The target is the calcium binding protein CcbP from Anabaena.

Target sequence: MSDMELDEVRENRIKNEIIVDAMDKEDRAMGWYYYLDECLNFPFNAKWTKKGRKGTTPKEKVVEVLGMATEEECLRDMVVEVVEVDGSDEDVFTAKLSELQVLETDEETMEALADWYYWLGRGYKF

Starting minibinder sequence: MRPKKLVFSIFVPNKEVVSVIRKLYREKKELRKNFPDYYLLLDRERVEGGYNISGFSLKKRKKQ

Predicted structure:
């Protein structure tokens, strides 16, 4: 079920730039991976909301998004590497882009993330 | 996946991993200006005591 309104500009970018030569699910995922890896200006800060156990308060952290995770880690979803802003600089972990609410960053990064959230909001699958 | 070319591989201890990743992404952004026909990709593999970080190049597909 789609809860995002059609956006012809984003539809055209997705079709003609992001997944333009994709032949299967893996190609479509990699199209998004390469697009995001190039257009997101790392690093940037985001609020990470990790769902807790049923009936518990979700955990929220401010993280620094350092870069995309590996190609293999992004075959089913877009995943990034993060570190907690006020935590140990030795603990790099991964988070899904869908779990992040981006904080202040540049317009290019915001536009590319908006394309990804649009894809998710439309309910599109690889 | 299309074949990509290994450019470098280094071991980075846990204490240095965040600073190295930040540096590599800065360098990648600058280097991208000189290689517009390539994706410059970073791969990270957790190993004992740290990470193996590898850099790859992958040629972009051309429009007809």
């Amino acid at each position: 079920m789609s809860d995002m309104e059609l956006d012809e500009v984003r539809e055209n970018r997705i079709k003609n730039e992001i997944i333009v030569d994709a032949m299967d699910k893996e190609d479509r995922a990699m199209g998004w991976y390469y697009y995001l890896d190039e257009c997101l200006n790392f690093p940037f800060n985001a609020k990470w909301t990790k769902k807790g156990r049923k009936g518990t308060t979700p955990k929220e952290k401010v993280v620094e998004v350092l870069g995309m995770a590996t190609e293999e880690e992004c075959l089913r979803d877009m995943v990034v590497e993060v570190v907690e802003v006020d935590g140990s600089d030795e603990d790099v972990f991964t988070a899904k882009l869908s779990e992040l609410q981006v904080l202040e960053t540049d317009e290019e990064t915001m536009e590319a993330l908006a394309d990804w959230y649009y894809w998710l909001g439309r309910g599109y699958k690889f | 996946m299309r074949p990509k070319k290994l450019v470098f591989s280094i071991f980075v201890p846990n204490k240095e991993v965040v600073s190295v990743i930040r540096k590599l992404y800065r360098e990648k952004k600058e280097l991208r200006k000189n290689f517009p026909d390539y994706y410059l990709l970073l791969d990270r593999e957790r190993v004992e005591g740290g990470y193996n970080i590898s850099g790859f190049s992958l040629k972009k597909r051309k429009k007809q």

Every structure and every effect on binding described here is a computational prediction rather than a measurement.

## Candidate 1: L41F + K62R

The bottom line on L41F + K62R was improved predicted binding. Binder L41, on the second strand, had packed against target Y34; phenylalanine also reached target Y33 and E71. R62, in the terminal loop, only grazed target V20. A larger ring against the target's tyrosines was the likelier source of the gain, although the edits were not separated. This candidate became the parent sequence.

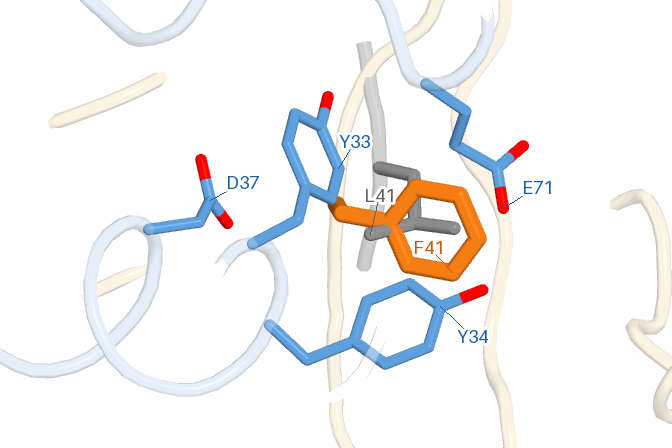
L41F beside target Y33, Y34, D37 and E71, with the old side chain gray, the new one orange and target residues blue. In every panel, a dashed line is a polar contact in that particular model; only those that persist from model to model count as bonds in the text.

## Candidate 2: Y39E + D43E

Predicted affinity following Y39E + D43E turned out far lower. On the second strand, Y39 had rested against target Y34 and E38. Glutamate lost that packing and placed a negative charge near target D37, a plausible source of repulsion. E43 packed against target T70, but the binder shifted as a whole. The parent sequence was kept.

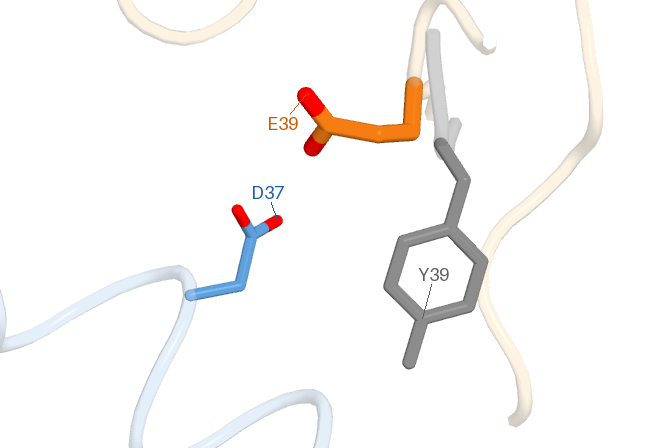
Y39E near target D37, with the old binder laid onto the new pose.

## Candidate 3: R2I + R32E

Against the parent sequence, R2I + R32E was predicted to bind much more weakly. Binder R32, on the helix, had formed a salt bridge with target D37 and hydrogen bonds to the backbone of D37 and E38. Neither new residue held a steady contact, and the pose moved. Reversing the charge beside an acidic patch probably contributed, and both edits were dropped.

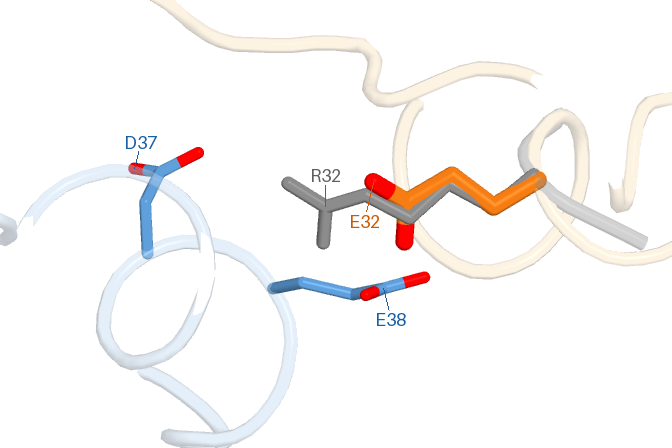
R32E near target D37 and E38.

## Candidate 4: R32L + Y39H

For R32L + Y39H, the predicted result was improved binding. Leucine gave up the arginine's bonds to target D37 and E38, so these were evidently dispensable. Histidine kept a ring against target Y34 but left E38, and binder K63 gained packing on target N16. The contacts did not readily explain the gain. Both edits entered the parent sequence.

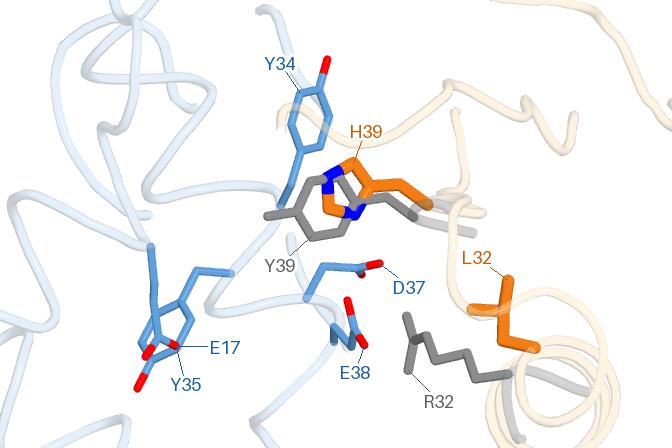
Y39H and R32L near target Y34, D37 and E38.

## Candidate 5: R61D + Q64Y

Computed affinity after R61D + Q64Y fell sharply. In the binder's terminal loop, R61 had hydrogen-bonded to the backbone of target D21 and formed a salt bridge with D27; aspartate did neither. Y64 made new contacts with target D27, M30 and Y34, but the pose shifted and binder M1 lost target E26. An acid probably suited this negative surface poorly, and the parent sequence stood.

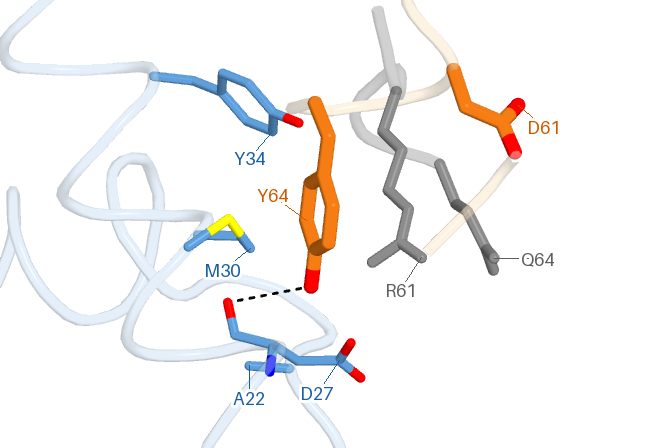
Q64Y and R61D near target D27, M30 and Y34, with the old binder laid onto the new pose.

## Candidate 6: Y25Q + D43E

The Y25Q + D43E variant was predicted to bind more tightly than the parent sequence. On the helix, Y25 had hydrogen-bonded to target D37 and the M68 backbone. Glutamine bonded to the backbone of target L66 instead, while still packing on F42. E43, longer than aspartate, packed on target T70 and bonded to the E71 backbone despite the nearby like charge.

Both edits were carried forward. The presence of D43E here suggested that Y39E had been the main liability in candidate 2.

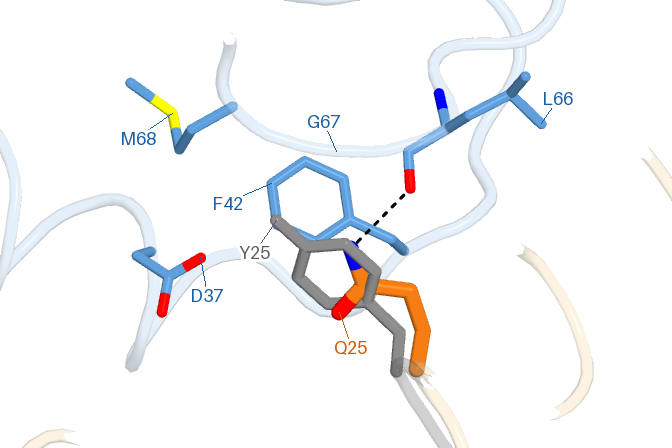
Y25Q among target D37, F42, L66, G67 and M68.

## Candidate 7: E43P + R46G

The verdict on E43P + R46G was much poorer predicted binding. Proline lost the glutamate's contacts with target T70 and E71, and glycine removed a marginal contact with target E90. Both residues tend to destabilize strands, so the binder's second strand may also have suffered. Neither edit was retained.

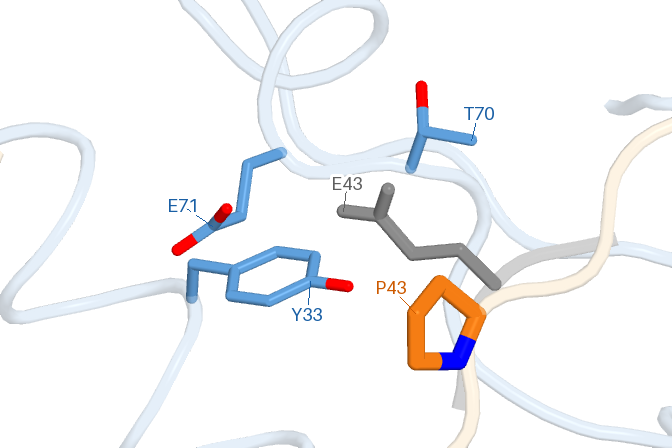
E43P near target Y33, T70 and E71.

## Candidate 8: E43M + K60R

Modelled affinity following E43M + K60R was far lower. Methionine, though long, has no comparable hydrogen-bonding group and lost target T70 and E71. Binder K60, in the terminal loop, had formed a salt bridge with target E38, which arginine hardly reached despite its equal charge. The pose shifted, and either edit could have been responsible. The parent sequence remained.

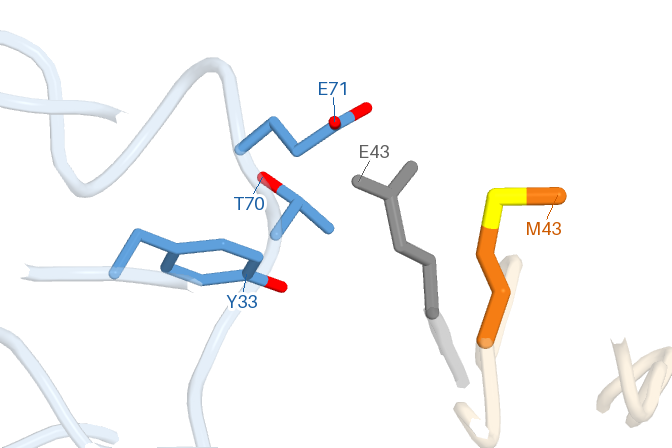
E43M near target Y33, T70 and E71.

## Candidate 9: H39N + E43S

Compared with the parent sequence, H39N + E43S was expected to bind much more weakly. Asparagine exchanged ring packing on target Y34 for a hydrogen bond to D37. Serine was apparently too short to hold target T70 and E71, and binder M1 lost target E26 and M30. The new hydrogen bond did not appear to compensate, and the edits were discarded.

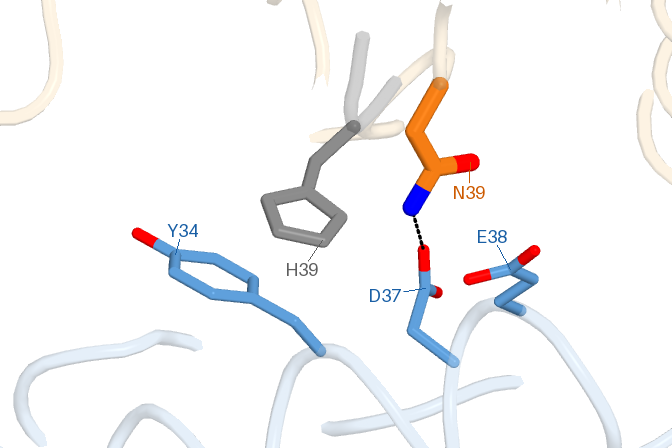
H39N near target Y34, D37 and E38.

## Candidate 10: F41Y + L58V

The predicted outcome of F41Y + L58V was poorer binding. Tyrosine kept the packing on target Y33, Y34 and E71 and added a hydrogen bond to E71. Valine, on the third strand, still touched target Y34. These local contacts did not explain the decline, although binder M1 lost contacts with target E26, M30 and E71. The parent sequence was kept.

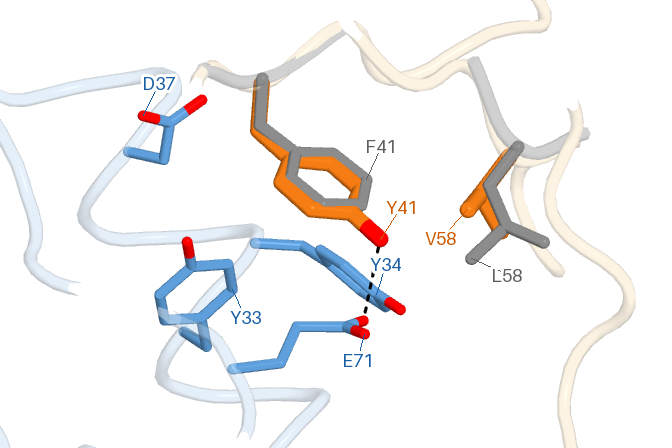
F41Y and L58V beside target Y33, Y34, D37 and E71.

## Candidate 11: M1L + N14Q

Predicted affinity with M1L + N14Q was essentially unchanged. At the binder's N-terminus, leucine kept the packing on target M30 and E71 but lost E26 and L75. On the helix, Q14 added a hydrogen bond to the backbone of target E90, while binder Y51 lost one. Gains and losses may have offset each other, and the parent sequence stayed.

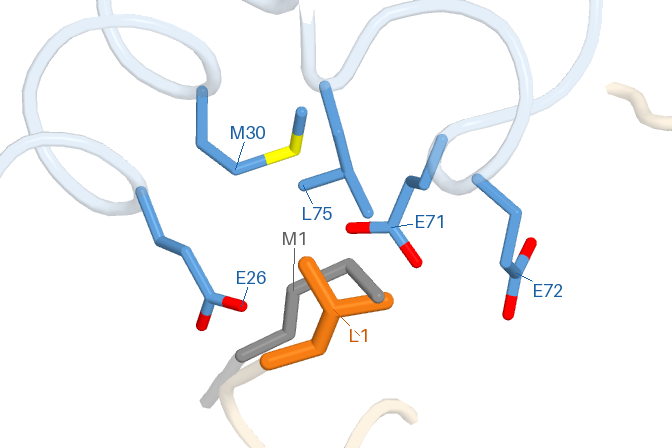
M1L among target E26, M30, E71 and L75.

## Candidate 12: H39N + F41K

The H39N + F41K variant was computed to bind far more weakly than the parent sequence. K41 formed a salt bridge with target E71 and a hydrogen bond to Y33, and N39 bonded to target D37. Yet both positions lost their packing on target Y34. This suggested that rings against that tyrosine were worth more than the added polar bonds. Both edits were dropped.

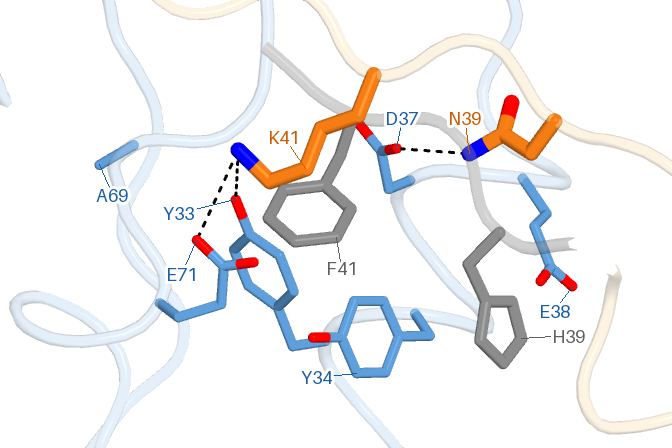
F41K and H39N near target Y33, Y34, D37, E38 and E71.

## Candidate 13: R2K + K60F

The bottom line on R2K + K60F was much poorer predicted binding. Lysine lost the slight contact of binder R2 with target Y34. Phenylalanine removed the salt bridge to target E38 and found no steady partner. As in candidate 8, replacing K60 accompanied a large decline, though its share was not isolated. The parent sequence stood.

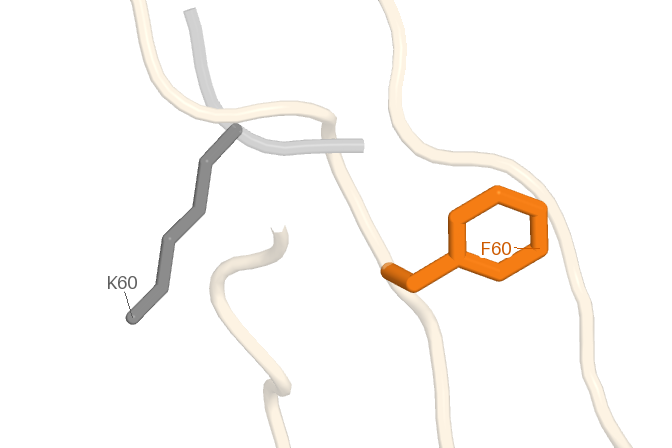
K60F, with the old binder laid onto the new pose and no target residue close enough to be drawn.

## Candidate 14: R2A + L58R

Computed affinity following R2A + L58R turned out about the same. R58 replaced leucine's packing on target Y34 with a hydrogen bond to it and a salt bridge to E71. Alanine made no steady contact, suggesting that R2 was not essential. Binder M1 lost target E26 and E71 without a net penalty, so such losses alone probably did not explain earlier declines. Neither edit was adopted.

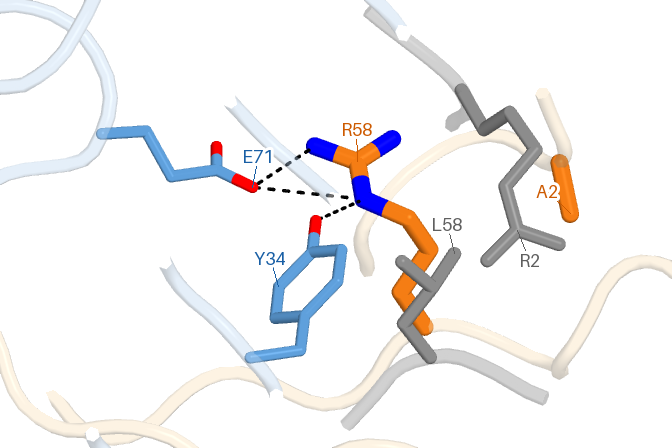
L58R and R2A near target Y34 and E71.

## Candidate 15: L42K + E43Q

Relative to the parent sequence, L42K + E43Q was predicted to bind more weakly. Position 42 only skimmed the target with either residue. Glutamine kept the packing on target T70 and hydrogen-bonded to E71, though no longer to its backbone, and binder K60 lost target E38. Removing the like charge beside E71 thus brought no net benefit in this pairing, and the parent sequence was kept.

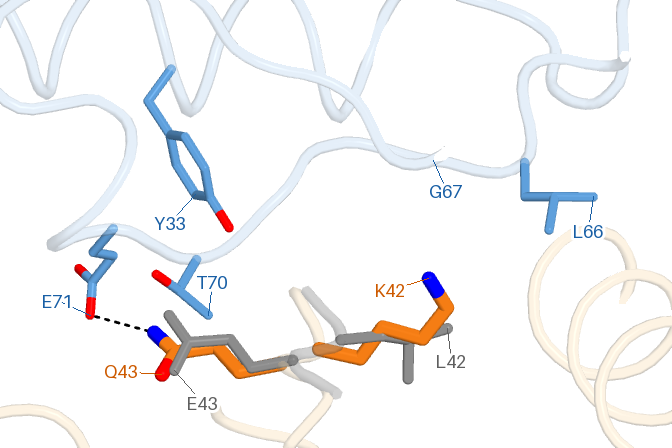
E43Q and L42K near target Y33, L66, G67, T70 and E71.

## Candidate 16: N14H + L32H

With N14H + L32H, predicted binding was largely unaffected. On the helix, H14 packed against target E90 as asparagine had. H32 lay against target E38, where leucine had come to rest in the parent sequence. Both positions seemed tolerant of an exchange that preserved their packing, and the parent sequence was left unchanged.

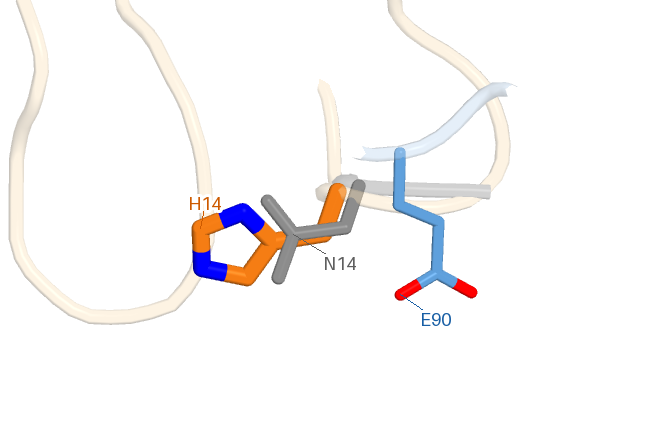
N14H beside target E90.

## Candidate 17: R61W + K63R

Expected affinity after R61W + K63R was lower. Tryptophan packed on target D21 but lost the arginine's hydrogen bond to its backbone and the salt bridge with D27. R63 held no steady contact. Together with candidate 5, this suggested that the acidic site preferred a positive hydrogen-bond donor at binder position 61. The edits were not kept.

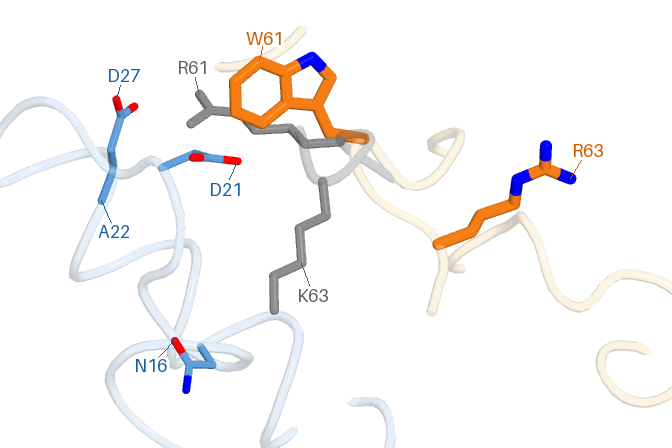
R61W and K63R near target N16, D21, A22 and D27.

## Candidate 18: L40F + K63R

The L40F + K63R variant and the parent sequence were predicted to bind about equally. F40, on the second strand, only brushed target D37 and E38. R63 formed a salt bridge with target D21, while binder K60 lost its bridge to E38, so that bridge was not indispensable. The tolerance of K63R here pointed to R61W as the likelier cause of the preceding decline. The parent sequence was retained.

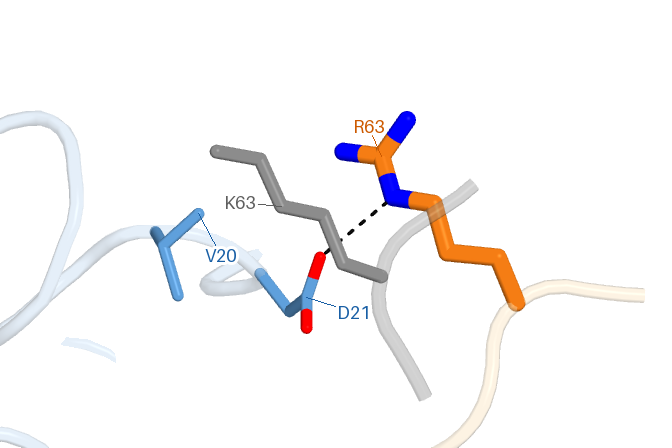
K63R near target V20 and D21, with the old binder laid onto the new pose.

## The final design

The best design was candidate 6, carrying Y25Q + R32L + Y39H + L41F + D43E + K62R. It was predicted to bind far better than the starting design, with a confidently modelled interface.

Final sequence: MRPKKLVFSIFVPNKEVVSVIRKLQREKKELLKNFPDYHLFLERERVEGGYNISGFSLKKRRKQ

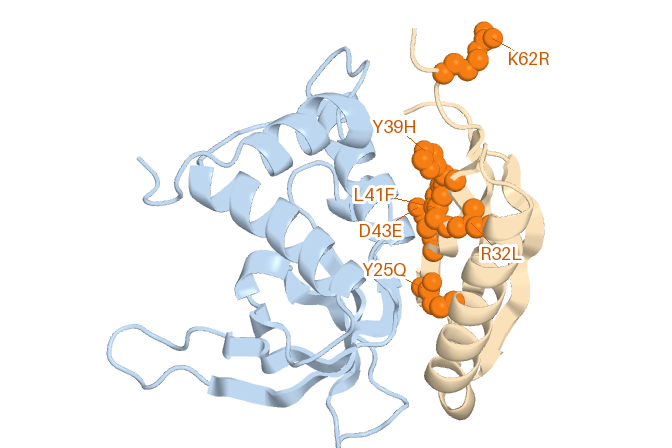
The whole final complex, with the target pale blue, the binder pale orange and side chains that differ from the start as orange spheres.

## What the target wants

The predictions favored rings against target Y33 and Y34, supplied by binder F41 and H39, with L58 alongside. They also favored glutamate at binder position 43, against target T70 and the E71 backbone, and Q25 between target F42 and the L66 backbone. Binder V18 and I21 provided nonpolar packing on target L66, but were never varied.

Around this core, the modelled interface paired positive side chains with target acids: binder R61 with D27 and K60 with E38, along with the unedited K4 with E71, R22 with E64, K28 with D37 and R44 with E81. Binder position 32 needed no positive charge, accepting leucine or histidine.

The predictions disfavored candidates with acids at binder positions 32, 39 or 61, replacements for K60 or E43, or polar bonds gained at the expense of ring packing at 39 and 41. Because every candidate carried a pair of edits, these preferences for single positions remained inferences.